Side-chain replacements in a minibinder against Asr9503

The target was the Nostocales protein Asr9503, possibly a single domain of it: MTESTFKDTLAHTQFGANADKFGGWDTAMEAAEAVETGDIQSLRDIASNHPEATPLIERIVTVSSEHR

The starting binder was a helical protein of 93 residues: SSANLSEKARRLVNRLLSKLEERGIEKIRGNRELKEELLREFHPLAIVAILRYLAHEARKRGKVKDERRYKALKEDIIEVADEVEEERERRRQ

Co-folded model of the target and the binder:
């Protein structure tokens, strides 16, 4: 699943729908910062406040830890 | 740029923008090694998210050429990142 999940996760960031799931661009960019610094707890905190983003955040956590 | 971004998010966006300005987007698009350089300096998920954001901001401002450039670079980065990840998977196996 890592091959398909990685590219699919990258591709899903092509649309504004990801910003909608995070409740706006500022939270979406905070998630990007958390990915960049490896801050898994911040990603989980965002998921708890934005349930629609939870499946995407779980994919991001999985993909980011395997990549780094 | 956007008044709604946190300080940390703004610094991340500006770090990528500075690299894009230094190298030139069109030069990066024509050179796989420059795309790989970006992927060594930024996490692929972060680059893609930032490019989506920059395209969104360019569209809001009516800067159609900038929107197209950010979207095109994003697509290039997705392909290169996938290829690099496939290579990493082979090395681990």
């Amino acid at each position: 699943m890592t091959e398909s999940t990685f590219k699919d996760t990258l591709a899903h960031t092509q649309f504004g729908a990801n910003a909608d799931k995070f409740g706006g661009w500022d939270t979406a960019m905070e998630a990007a910062e958390a990915v960049e610094t490896g801050d898994i707890q911040s990603l989980r905190d965002i998921a708890s406040n934005h349930p629609e983003a939870t499946p995407l955040i779980e994919r991001i956590v999985t993909v980011s830890s395997e990549h780094r | 740029s956007s008044a709604n971004l946190s300080e940390k998010a703004r610094r991340l966006v500006n770090r990528l923008l500075s690299k894009l300005e230094e190298r030139g987007i069109e030069k990066i698009r024509g050179n796989r090694e420059l795309k790989e350089e970006l992927l060594r300096e930024f996490h692929p998920l972060a680059i893609v998210a930032i490019l989506r954001y920059l395209a969104h901001e360019a569209r809001k401002r009516g800067k159609v050429k900038d929107e197209r450039r950010y979207k095109a670079l994003k697509e290039d980065i997705i392909e290169v990142a996938d290829e690099v990840e496939e290579e990493r998977e082979r090395r681990r196996q």

The site was largely helical. Binder helix 1 lay along target M29, A32, E33 and E36; helix 4 reached from target W25 to a hydrophobic patch around L10, V35, I60 and V63; and helix 5 passed target F6 and K7. Nothing here was measured: the structures were predicted, and every effect on binding was a computational judgment of the modelled interface. Each variant was made from, and compared with, the best binder so far, called the parent.

The first variant was R15Y+E89Y. Binder R15 formed a salt bridge with target E36, while E89 had no steady partner. With these replacements in place, predicted binding was far weaker than for the parent. No reliable pose emerged. Tyrosine cannot supply the positive charge, so the lost bridge was a plausible cause.

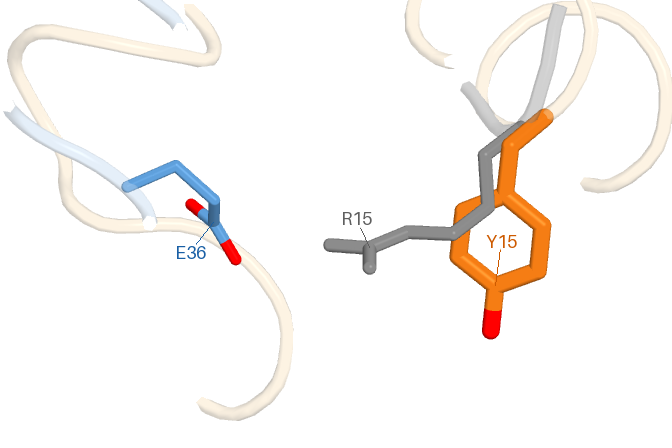
R15Y on the parent's pose near target E36, with the old side chain gray, the new one orange and target residues blue. In every panel, a dashed line is a polar contact in that particular model; some don't hold up in repeat predictions, and the text doesn't count them.

V13R+V48E+A49I changed residues that only grazed the target: V13 at its M29, V48 at its L10 and T13, and A49 around its W25, M29 and A32. The combination improved predicted binding and became the parent. I49 packed against target F15, A28 and A32, E48 met target L10, and R13 remained peripheral. Nearby, binder I50 gained target M29, although L45 lost target V35. Isoleucine probably filled hydrophobic space that alanine left empty, but its contribution was not isolated.

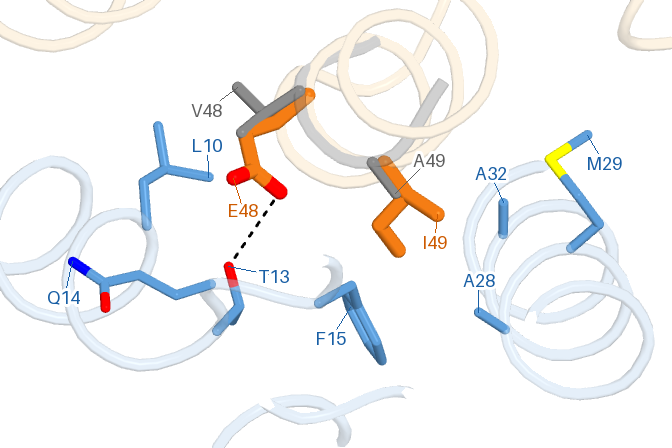
A49I and V48E among target L10, F15, A28 and A32.

In K8V+E85K, the original K8 lay against target E33, and E85 against target F6. Incorporating the pair was predicted to reduce affinity sharply, and the model found no convincing placement. Valine removed a positive charge beside an acid, while lysine introduced one on the helix facing target K7; either could have hurt.

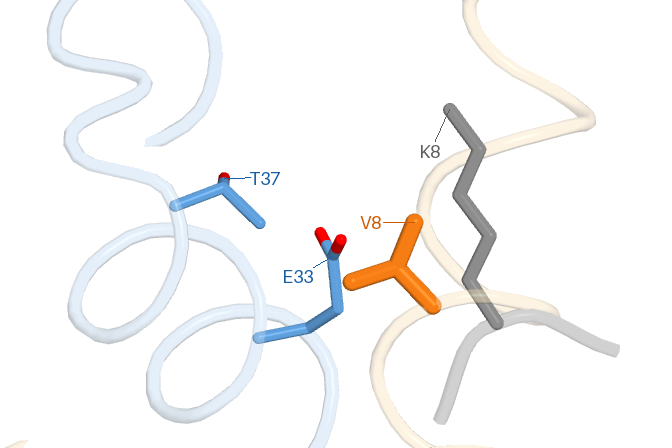
K8V on the parent's pose beside target E33 and T37.

A46Q+D82N+R88Q involved A46, tucked against target A32 and E36; D82, hydrogen-bonded to target S4 and the backbone of K7; and R88, by then without a steady contact. The mutant was expected to bind much less avidly than the parent. Its pose was uncertain. Glutamine may have been too bulky for the space that alanine occupied, though the other replacements could have contributed.

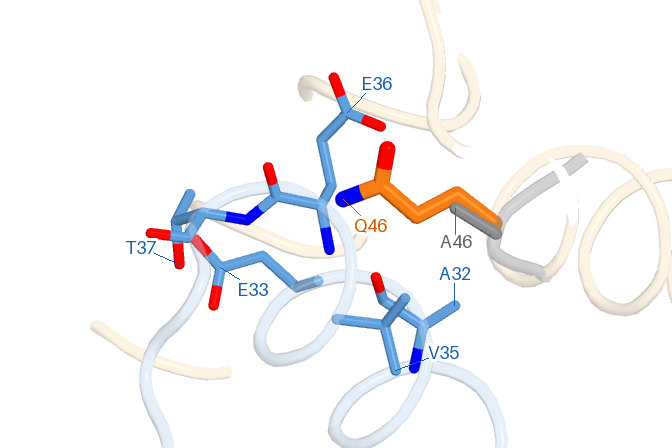
A46Q on the parent's pose near target A32, V35 and E36.

E48R+E85A removed glutamates that touched target L10 and F6, respectively. Predicted binding was greatly diminished, with no dependable pose. Arginine might have crowded helix 4 against the target, and alanine might have been too short to reach target F6.

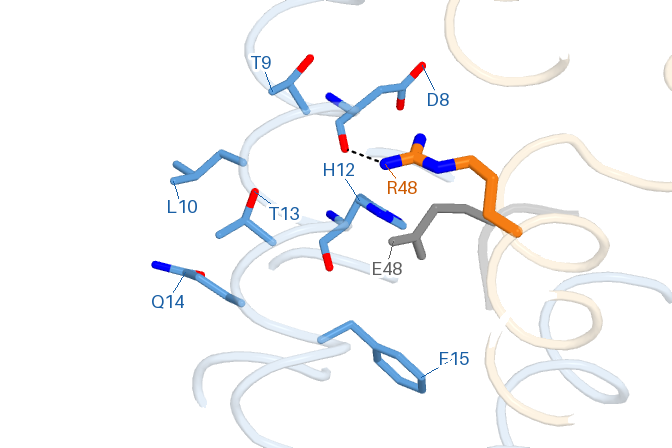
E48R near target L10, T13, Q14 and F15.

A9P+L45I altered A9, which rested on target M29, and L45, which contacted target L10 and V63. With both in place, modelled binding was stronger, and this variant became the parent. P9 touched target M29 and E30, and I45 packed against target V35, I60 and V63, although binder I49 lost target F15. Proline is often tolerated near the start of a helix, and isoleucine's branching may have suited the hydrophobic patch better. Neither was tested alone.

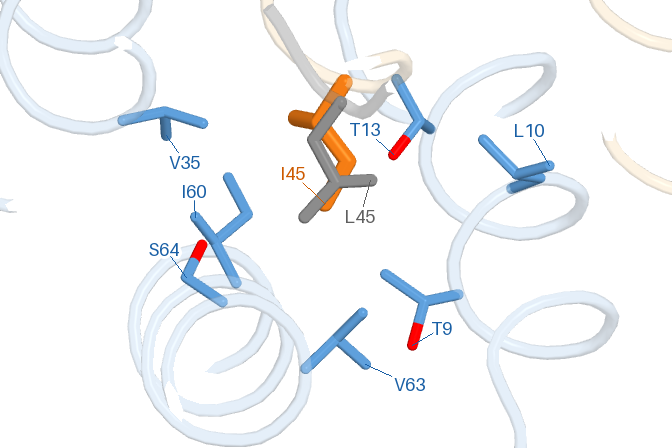
L45I beside target L10, V35, I60 and V63.

K8L+R15K changed the basic residues facing target E33 and E36, respectively. The pair severely impaired predicted binding and left no trustworthy pose. As with valine earlier, position 8 had lost its charge. Lysine kept the charge at 15, but may have lacked arginine's reach and hydrogen-bonding geometry.

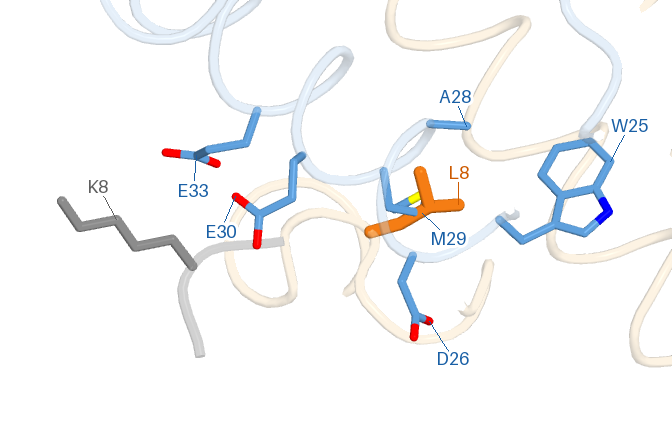
K8L on the parent's pose near target M29, E30 and E33.

L5M+E89D replaced L5, a loop residue resting on target M29, and E89, which still had no steady partner. These replacements were predicted to lower affinity greatly. The complex could not be modelled with confidence, and the contacts did not explain such a large response to conservative changes.

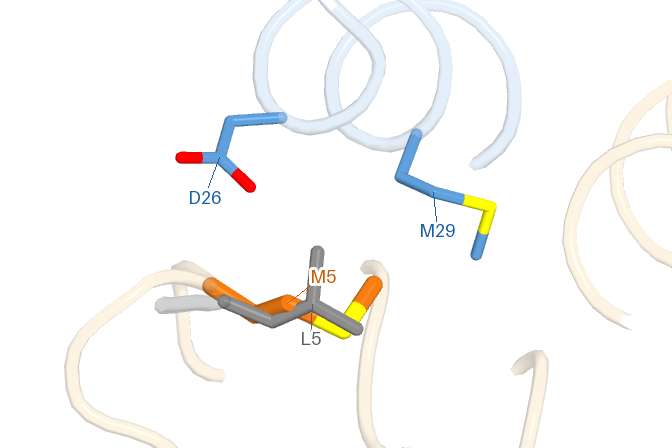
L5M on the parent's pose beside target D26 and M29.

R15Y+E86V changed residues that formed salt bridges, R15 with target E36 and E86 with target K7. This mutant was expected to bind far less tightly than the parent. It had no well-defined pose, plausibly because charge pairing had been removed at both ends of the site.

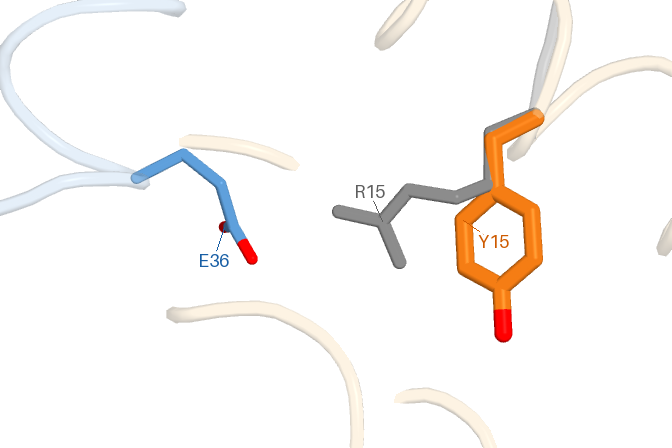
R15Y on the parent's pose opposite target E36.

R13Q+E41M concerned peripheral residues, R13 brushing target M29 and E41 brushing target E36. Computed binding fell steeply, and no reliable placement was found. Such slight contacts offered no explanation; an effect on the binder's own structure was possible.

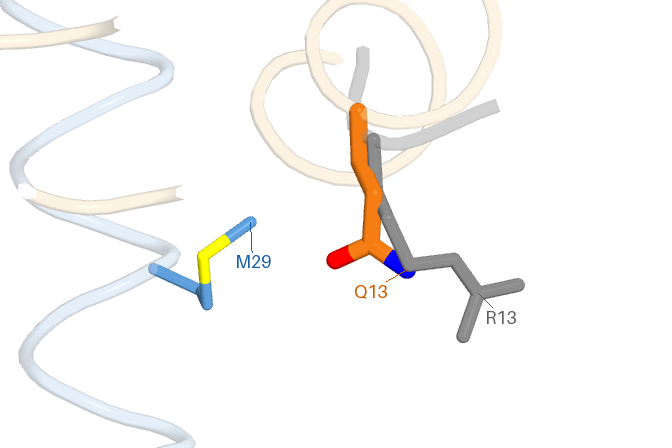
R13Q on the parent's pose near target M29.

In Y53I+E85L, the original Y53 covered target W25 and M29, while E85 touched target F6. With these replacements, predicted binding was much weaker. The pose shifted: I53 contacted target W25, A28 and M29, but L85 had no steady partner. Binder L5 lost target M29, and S6 lost its hydrogen bond to target E30. Removing the broad aromatic ring may have reseated the binder, so that retaining local hydrophobic contact was not enough.

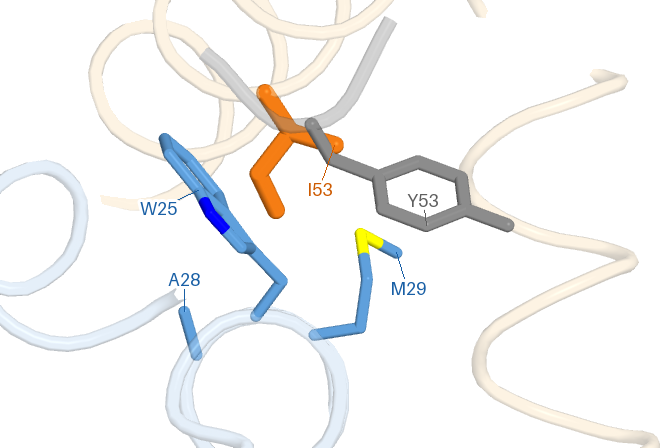
Y53I against target W25, A28 and M29.

N4V+H43S changed N4, which skimmed target D26, and H43, which lay on target V35 and made a backbone-mediated hydrogen bond with target E36. The combination markedly worsened predicted binding, leaving the pose unresolved. Serine could not replace the ring's packing surface, which seemed the likelier loss.

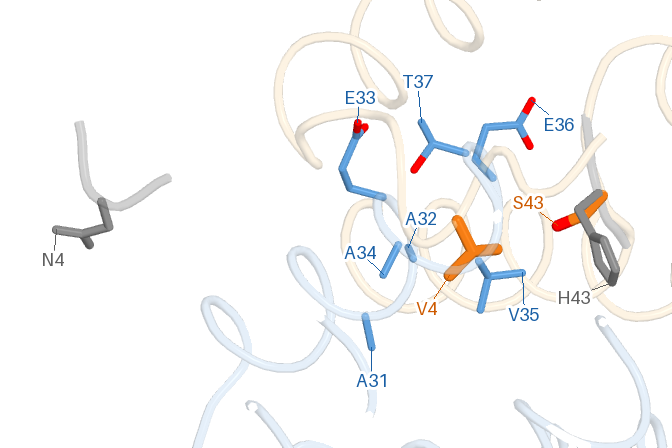
H43S and N4V on the parent's pose, with target A32, V35 and E36.

I50P+E85P replaced I50, against target M29, and E85, against target F6. Incorporating the prolines was predicted to cut affinity drastically. No credible pose remained. Unlike position 9, these positions lay well inside helices, where proline breaks backbone hydrogen bonding and probably distorted the binding surface.

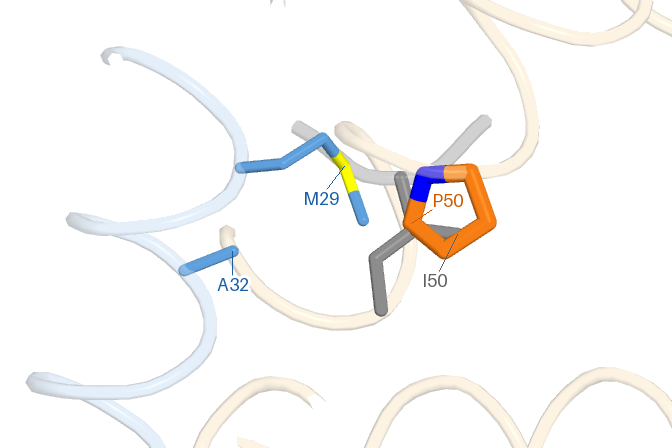
I50P on the parent's pose near target M29 and A32.

E41K+E75Q changed E41, at the fringe of target E36, and E75, which no longer had a steady contact. The mutant was expected to bind far less avidly than the parent, and its placement was uncertain. Direct contacts did not account for this, although both variants replacing E41 had now fared badly.

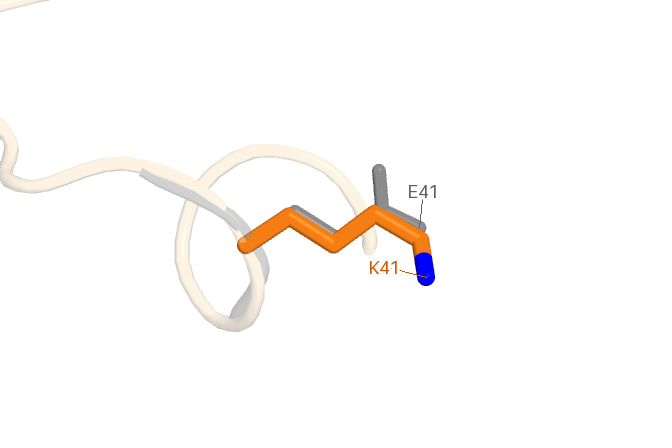
E41K on the parent's pose, with no target residue close enough to draw.

L12V+E86R altered L12, which spanned target A32, E33 and E36, and E86, which paired with target K7. Modelled binding was strongly diminished. In a shifted pose, V12 kept target E33 and E36 and gained a backbone-mediated hydrogen bond with E33, but lost A32; R86 had no steady contact. Binder L5, S6 and K8 also lost contacts. The shorter side chain probably seated helix 1 less well, while arginine could not pair with the target's lysine.

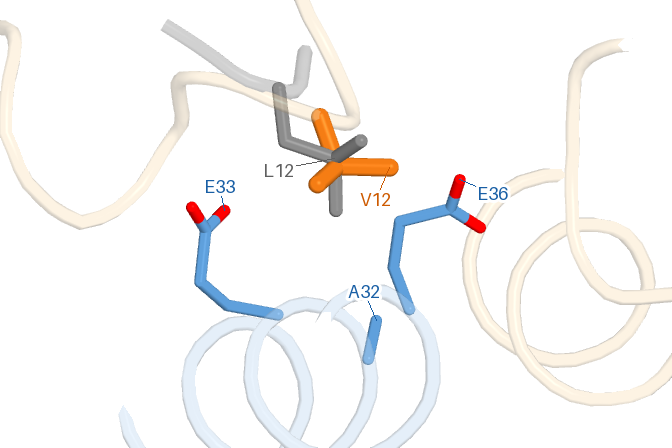
L12V beside target A32, E33 and E36.

R52A+D82I replaced R52, which lay on target A17 and W25, and D82, which lay on target K7. With these in place, predicted binding was far stronger, and both were kept. A52 sat against target G16 and W25, and I82 packed against target K7, L10 and A11. Binder P44 gained target L10, E48 gained target Q14, and I49 recovered target F15. Removing the long arginine may have let helix 4 settle closer, while isoleucine offered a nonpolar surface that neither aspartate nor asparagine could. Their separate contributions remained unknown.

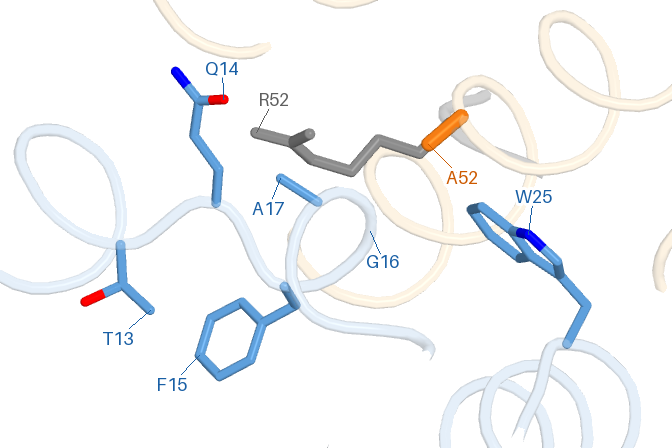
R52A near target F15, G16, A17 and W25.

This variant was the best overall, combining A9P+V13R+L45I+V48E+A49I+R52A+D82I, with a confidently modelled interface and far better predicted binding than the start: SSANLSEKPRRLRNRLLSKLEERGIEKIRGNRELKEELLREFHPIAIEIILAYLAHEARKRGKVKDERRYKALKEDIIEVAIEVEEERERRRQ

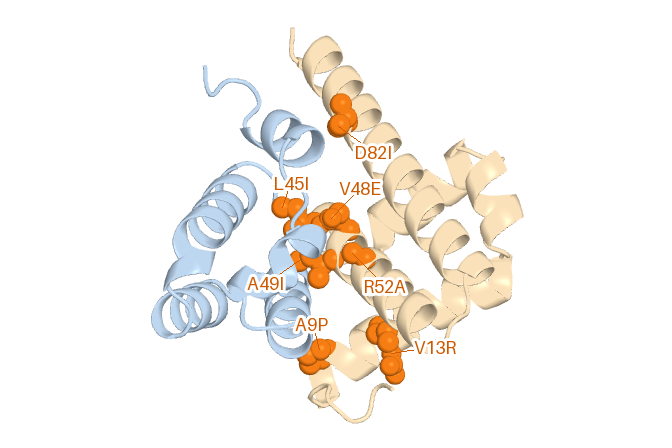
The whole final complex, with the target pale blue, the binder pale orange and side chains differing from the start as orange spheres.

The predictions favored a close hydrophobic fit along binder helix 4: isoleucine at 45 for target V35, I60 and V63, at 49 for target F15, A28 and A32, and at 50 for target M29. Small residues suited 46 and 52, and an aromatic Y53 covered target W25. Binder E48 hydrogen-bonded to the backbone of target F15 and G16, H43 covered target V35, and I82 extended the packing to target L10 and A11. On helix 1 and the loop before it, L5, P9 and L12 lay along the target helix bearing M29 and A32.

Around that core, the models preferred complementary charges: binder K8 and R15 toward target E33 and E36, and binder E85, E86 and E89 toward target K7, with E85 also touching target F6 and H67. They argued against removing those charges, adding bulk at 46, shrinking 12, 43 or 53, or placing proline within a helix's body. Because every variant combined replacements, these preferences remained inferences about individual positions.